Q: Which surface of TATA-box-binding protein does this 66-residue minibinder cover?

A: It lies across the concave β-sheet, the face that normally holds DNA, and reaches the flanking loops. All structures and binding effects here come from computation, not measurement.

Q: The target is: MTEDEERLTVVNVVASTRVAEELDLPDIAIQLNCEYEPEQFPGVVYRVTDPKLAILMFRSGRAVCTGGKNEDNIHTGIERMIADLRKAGIETWDLKDVEIEVQNMVATYALHYPEDYDGTAKRDTLEMKQGTPLAGLPRKLNLNNLTFHLPFDKVEYEPEQFPGLIYRLDFPKVVCLIFGSGKMVITGARHKDEILEAVQIIKDELADLL

The starting binder is: MTARENLVELFQTFPEERQREALRDAVRRLLGVELTDEQARRFIETYPEIAVDLVFSVHDVSEIAQ

Folding the sequences together gives this model.
Amino acid sequence: MTEDEERLTVVNVVASTRVAEELDLPDIAIQLNCEYEPEQFPGVVYRVTDPKLAILMFRSGRAVCTGGKNEDNIHTGIERMIADLRKAGIETWDLKDVEIEVQNMVATYALHYPEDYDGTAKRDTLEMKQGTPLAGLPRKLNLNNLTFHLPFDKVEYEPEQFPGLIYRLDFPKVVCLIFGSGKMVITGARHKDEILEAVQIIKDELADLL
Amino acid sequence: MTARENLVELFQTFPEERQREALRDAVRRLLGVELTDEQARRFIETYPEIAVDLVFSVHDVSEIAQ
Repeated sequence: MTEDEERLTVVNVVASTRVAEELDLPDIAIQLNCEYEPEQFPGVVYRVTDPKLAILMFRSGRAVCTGGKNEDNIHTGIERMIADLRKAGIETWDLKDVEIEVQNMVATYALHYPEDYDGTAKRDTLEMKQGTPLAGLPRKLNLNNLTFHLPFDKVEYEPEQFPGLIYRLDFPKVVCLIFGSGKMVITGARHKDEILEAVQIIKDELADLL
Repeated sequence: MTARENLVELFQTFPEERQREALRDAVRRLLGVELTDEQARRFIETYPEIAVDLVFSVHDVSEIAQ
């Protein structure tokens, strides 16, 4: 496992799919005992308990799955939904014709380990001096200073409104939230490779500050 | 509509107090940061897709609807 993989945690995967030409949402709500209040929201909310997921079903046959921690969670959840629909006599496409597309991945990334801070503040300082570029990151990042090192039109930082720096990348097209603790959130990615690429870009852009 | 927009639409059906509580809790759990209620309100208004990304990383949809 690489150092980046140890610091990175995928915390949400959102996917879309289509499972039928149409879905009779009132019927689904009755048969699967799902909540459906079309005056408030046009979809049925279907719940999976293991893995823990929510799947929104729409009359068009579209579905949106959220809450997964990886793509296997998404596939398992959608397959279980289809099985439940079929058990209830509701027609869906065959699984081989159901295409699942990841639409969003959210991950956290630690620019340095919190446990080193909590128990090893002097040690973190020594490791900075001994030359591991990202193992030596300061405990607190100066977000005002980071703002000056990032493209002016891609950065938003107004600490009275939000304590994190918001950095919008174009390639890959993601949004990074960077906090003084060195913790980041990367969102808007469609593949894990985009998250890792964004992390590397941020590290490179911040290398003289880190 | 994109999947993220569908999730924003769903999130907006919840009581506003519950929306702010969910975001504050998500940010605290993911990032160790305590938002004020006003910071949460402004964030949801300004960055609804990002707010939903954070919230549904931590909370099940049904937990917020109550």

What does the first round, R4E, do?

A: Binder R4, in helix 1, rests against target N104. Predicted affinity decreases sharply, and the binder has no reliable placement. Reversing the charge may be costly on a DNA-binding face.

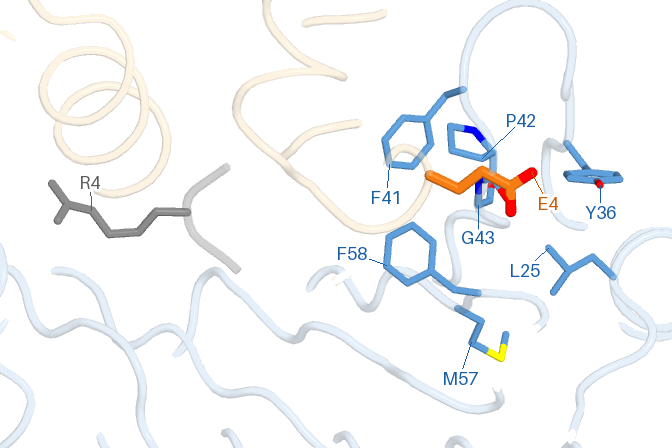
R4E overlaid on the earlier pose near target F41, P42 and F58, with the old side chain gray, the new orange and target residues blue. The close-ups each come from a single predicted structure, whose polar contacts are dashed; the text counts only contacts that most of the models share.

Q: What about L31V+R42H+S62A?

A: Binder L31 contacts target F179, K183 and V185, binder R42 meets target Q161, and binder S62 hydrogen-bonds to target R47. The ranking hardly moves, so the parent stays. Valine loses V185 and alanine loses the bond, while histidine bonds to Q161 and binder Q39 to the target's P159 backbone. Gains and losses may cancel.

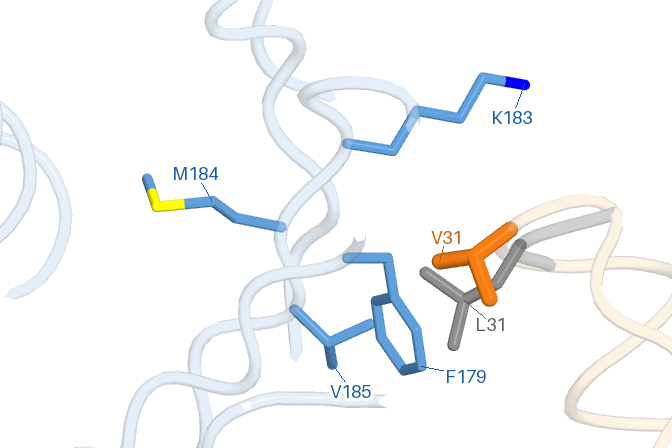
L31V beside target F179, K183 and V185.

Q: And R4Q+S62A?

A: These replace the residues facing target N104 and R47. The pair is expected to hurt. Glutamine only grazes N104, alanine cannot bond to R47, and binder L7 leaves target L56. Since S62A just appeared in a neutral combination, losing arginine is the likelier cause.

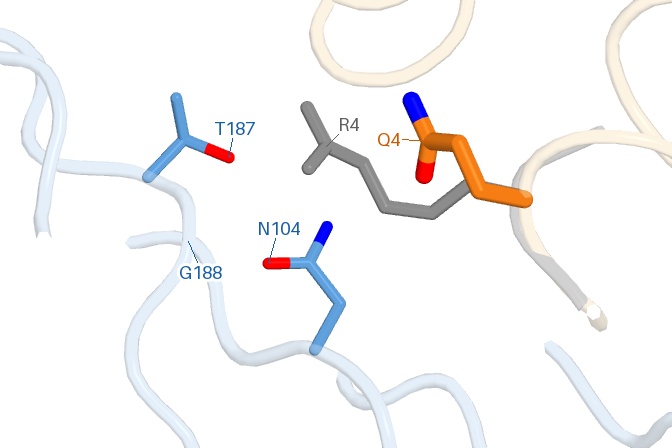
R4Q near target N104 and T187.

Q: How does L30F fare?

A: Binder L30, in helix 2, sits against target V11 and T108. The variant ranks far lower. Phenylalanine keeps both partners, and the distant bond from binder S62 to target R47 disappears, but these contacts leave so large a drop unexplained.

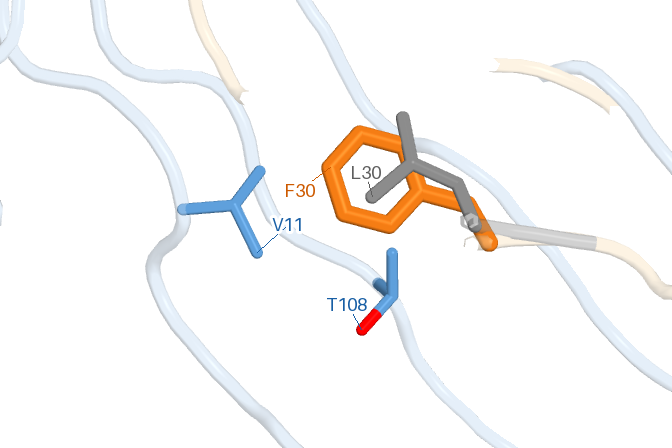
L30F against target V11 and T108.

Q: What happens with A3T?

A: Binder A3 nestles against target V64 and Q103. The edit is computed to be unfavorable. Threonine touches the same residues, so its branched side chain may crowd a tight spot.

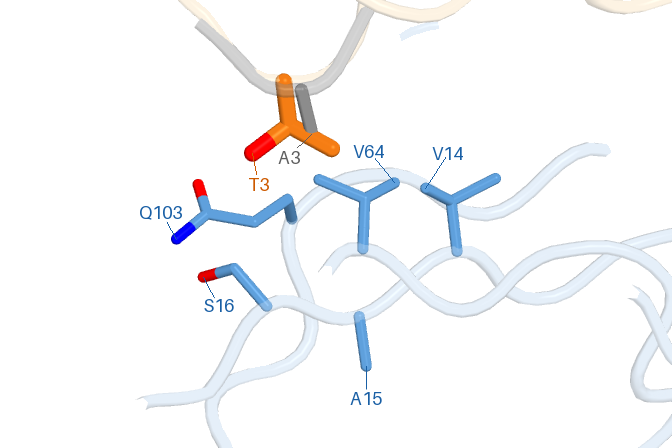
A3T beside target V64 and Q103.

Q: And L30Y+R42L+I50W?

A: Binder L30 meets target V11 and T108, binder R42 meets target Q161, and binder I50 skims target R168, V175, L177 and T187. Predicted affinity is essentially unchanged, and the parent stays. Tyrosine and leucine keep the old partners. Tryptophan settles onto all four of its neighbors plus target I166, but binder D53 and L54 lose some packing, perhaps offsetting that. A ring at binder position 30 is thus tolerable in this combination.

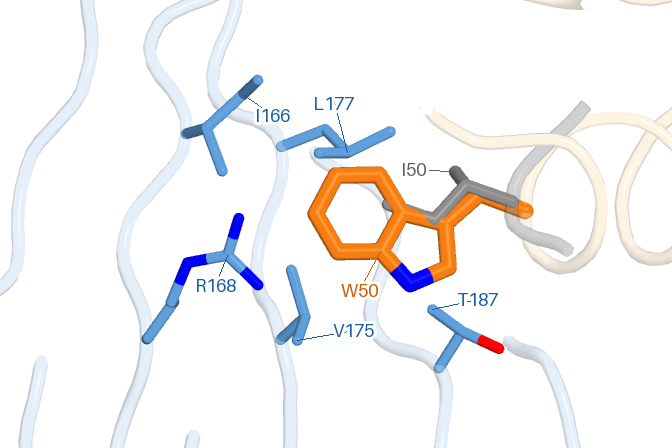
I50W among target I166, R168, V175, L177 and T187.

Q: What does L31V+Y47H do?

A: Binder L31 touches target F179, K183 and V185, while binder Y47, in a loop, bonds to target E156 and lies against it and I166. The pair ranks higher and becomes the parent. Valine again gives up V185, and binder Q39 gains the target's P159 backbone. Histidine keeps the E156 bond and the I166 contact. Its smaller polar ring may suit that acidic neighbor, though neither edit is isolated.

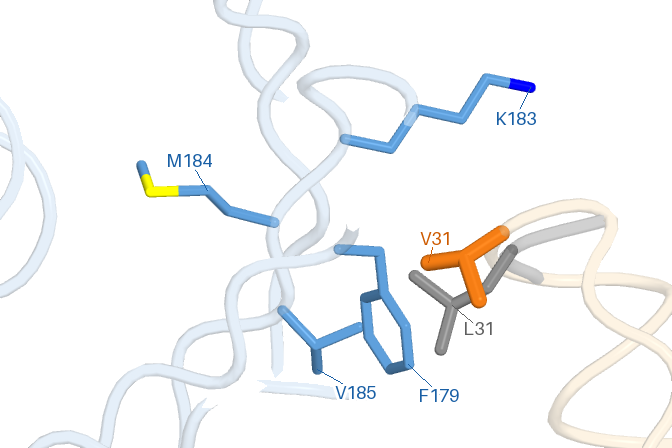
L31V next to target F179, K183 and V185.

Q: How about I44L+S62A?

A: Binder I44 has no lasting target contact, and binder S62 bonds to target R47. The result is level with the parent, which stays. Leucine makes no steady contact either, and alanine still leans on R47, suggesting the bond is dispensable.

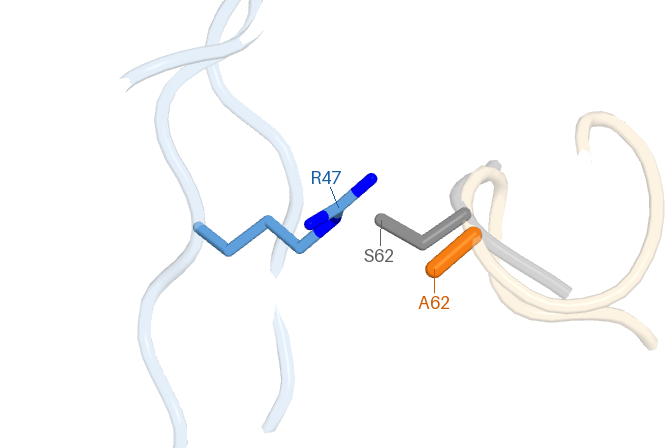
S62A beside target R47.

Q: And D53S+F56H?

A: Both sit in helix 4. Binder D53 bonds to target N104 and T187 and presses on V106 and T187, while binder F56 brushes target N12, T66 and G67. Together the edits are expected to hurt badly. Serine keeps both bonds but loses the packing, histidine bonds to T66, and binder N6 leaves target V64. Hydrogen bonds may not replace a close fit, but either edit could be responsible.

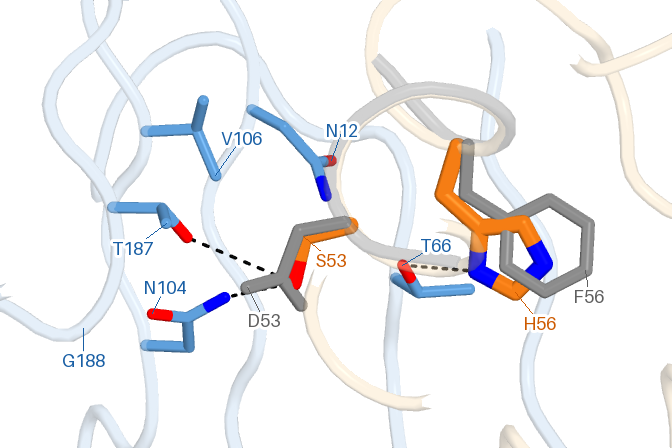
D53S and F56H near target N12, T66, N104 and T187.

Q: What comes of R4A+L7F+D53L?

A: Binder R4 and D53 both meet target N104, and binder L7 covers target V14, L56, V64 and T66. This variant is far inferior by the score, with no dependable pose. Lost charge, crowding and lost hydrogen bonds are all plausible causes.

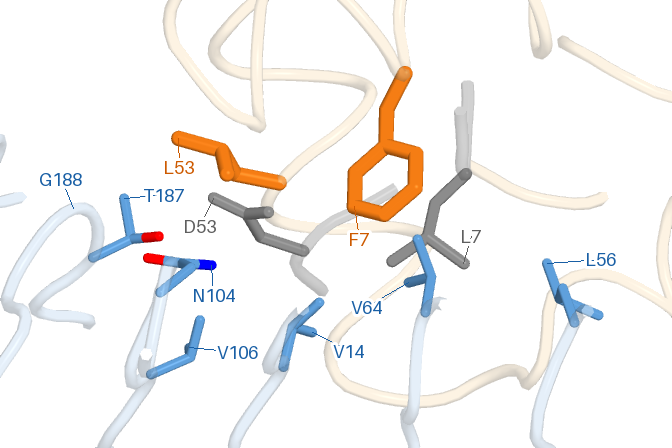
D53L and L7F near target V14, L56, V64, N104 and T187.

Q: And S62Q?

A: Binder S62, in helix 5, bonds to target R47. The edit is computed to be neutral and is not kept. Glutamine preserves the bond and the packing, so this position seems permissive.

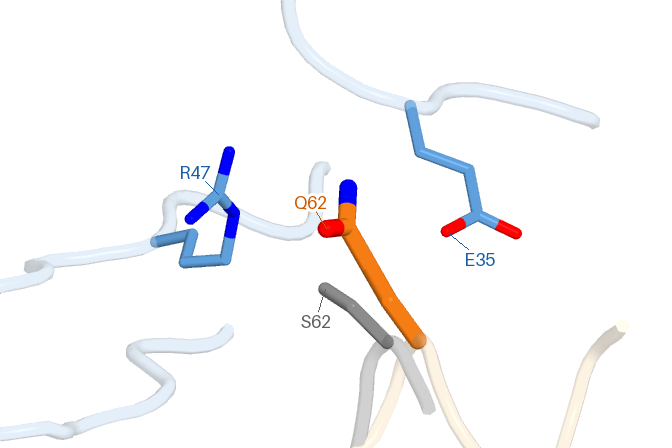
S62Q near target E35 and R47.

Q: What about A3Q?

A: Binder A3 lies against target V64 and Q103. Predicted affinity decreases steeply. Glutamine additionally reaches target S16, but binder N6 loses target V64. As with threonine, extra bulk probably disturbs the seating of helix 1.

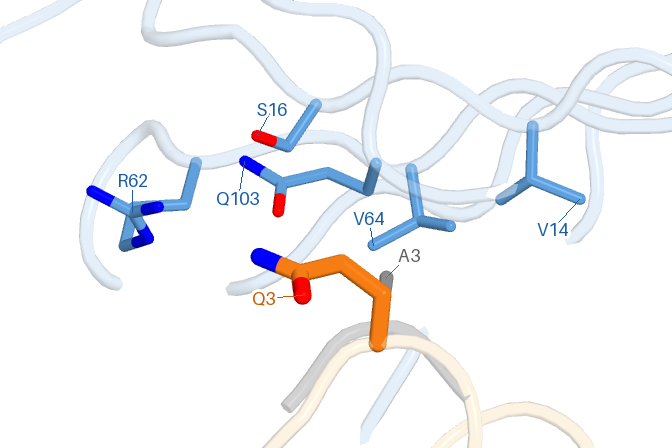
A3Q among target S16, V64 and Q103.

Q: How does S57L do?

A: Binder S57 touches target V11, and its backbone bonds to target K69. The variant ranks lower. Leucine spreads over target V10, V11, N12 and V106, but the backbone bond goes. Despite new contacts elsewhere, binder L7 loses target L56 and V64, and binder L30 loses target V11. The larger residue may lever its neighbors off the sheet.

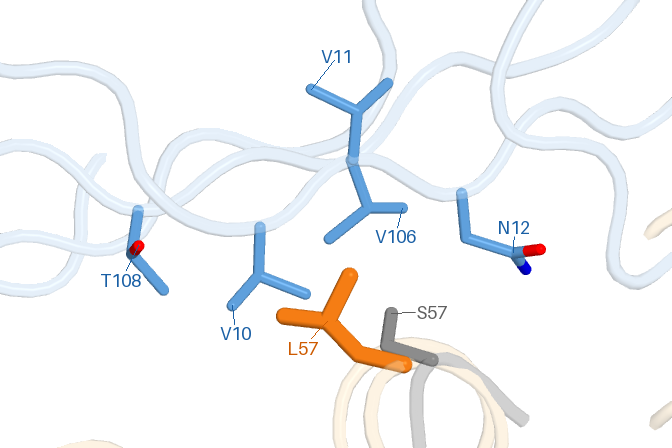
L57 from the S57L edit against target V10, V11, N12 and V106.

Q: And N6L+T13S?

A: In the parent, binder N6 contacts target F58 and V64, and binder T13 contacts target Q40. The pair is computed to be strongly unfavorable. Serine keeps Q40, leucine keeps only F58, and binder L7 leaves target L56. Helix 1 may sit less snugly, though the edits cannot be separated.

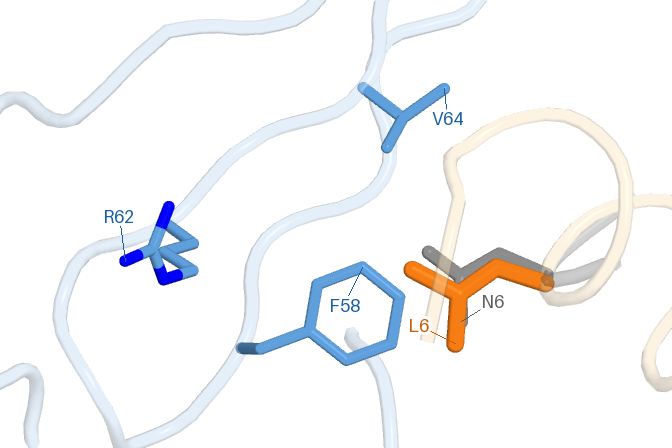
N6L near target F58, R62 and V64.

Q: What does N6R+R42H+D60T do?

A: Binder N6 meets target F58 and V64, binder R42 meets target Q161, and binder D60 meets target K52. The combination is expected to help and becomes the parent. All three keep their partners, and histidine adds a bond to Q161. Binder E9 gains target P42 and binder V61 gains target V45. Binder L7 again leaves target L56, so that loss alone need not be costly. Arginine's long stem may cover the F58 patch well, but no single edit can be credited.

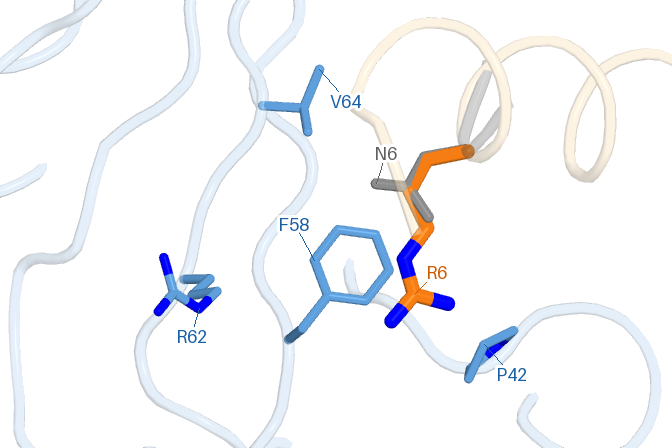
N6R near target P42, F58, R62 and V64.

Q: And T46S+A65S?

A: Binder T46 has no steady target partner, and binder A65 hardly reaches target E35. The ranking is about the same, so neither is kept. S46 also stays clear, while S65 bonds to E35. A bond at the rim probably gains little over bonding to water.

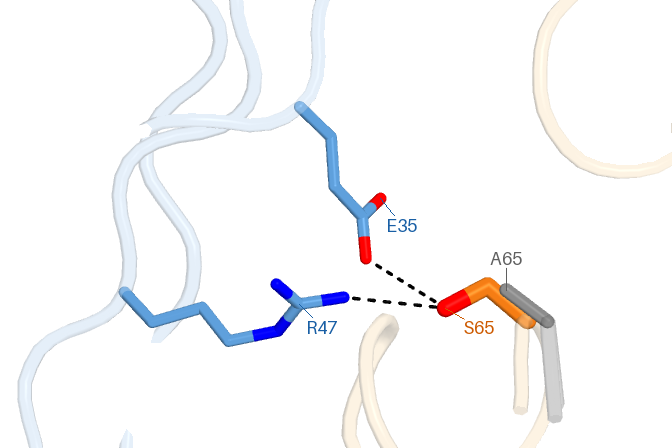
A65S near target E35 and R47.

Q: What about E49T?

A: Binder E49, in helix 4, makes no persistent target contact. The variant is superior by the score and becomes the parent. Threonine makes none either, so contacts do not explain this. Removing a negative charge near a DNA-binding face is one possibility.

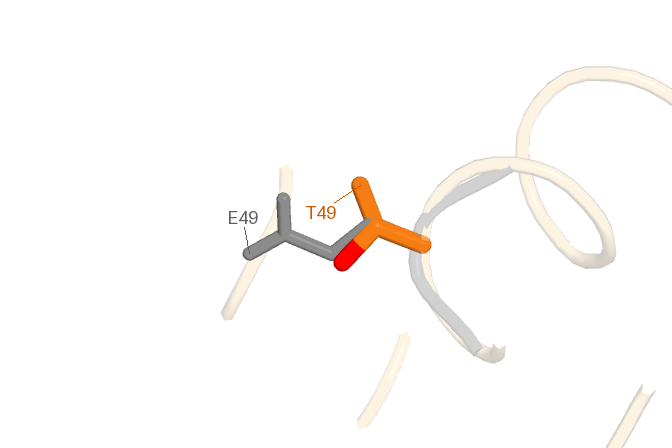
E49T, with no target residue close enough to draw.

Q: And L7A+L54P?

A: Binder L7 rests on target V14, V64 and T66, and binder L54 on target L177 and V185. Predicted affinity decreases greatly, and no trustworthy pose emerges. Alanine removes hydrophobic bulk and proline probably disrupts helix 4, so either could be the cause.

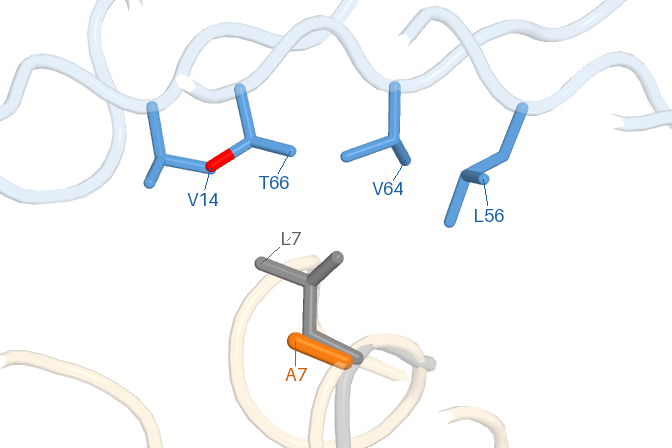
L7A near target V14, L56, V64 and T66.

Q: Which design is best overall?

A: The one carrying N6R+L31V+R42H+Y47H+E49T+D60T. It ranks far higher than the start and has a confidently predicted interface.

Its sequence is: MTARERLVELFQTFPEERQREALRDAVRRLVGVELTDEQARHFIETHPTIAVDLVFSVHTVSEIAQ

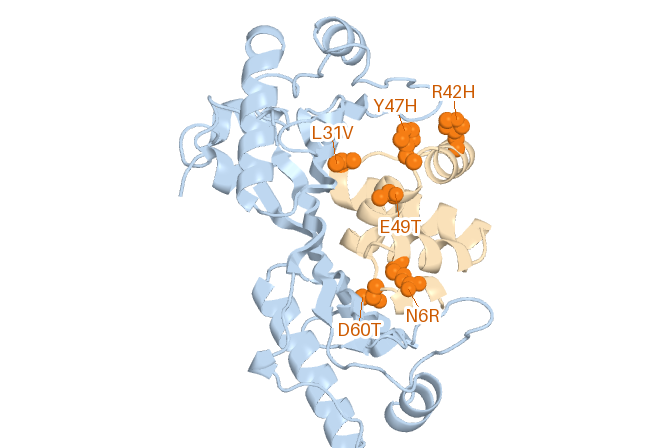
The final complex, with the target pale blue, the binder pale orange and side chains changed from the start as orange spheres.

Q: What does this target want from a binder?

A: The predictions favor hydrophobic coverage of the sheet. Binder L7 and L10 cover the area around target V14, F41 and V64, binder L30 meets target V11, and binder I50 and L54 cover target V175, L177 and V185. Binder V31, V33, L35 and F43 cover the stretch from target F179 to F162, although some of these positions are never varied.

They also favor small residues at binder positions 3 and 57, arginine at 4, and an uncharged threonine over glutamate at 49. Binder D53 bonding to target N104 and T187, histidines facing target E156 and Q161, and R6 over target F58 all belong to the best design, though their separate contributions are unknown. Binder positions 62 and 65 appear forgiving.

The predictions argue against bulk at 3 or 57, an acid at 4, phenylalanine alone at 30, and probably proline within helix 4. Extra contacts are not expected to help when they displace existing ones.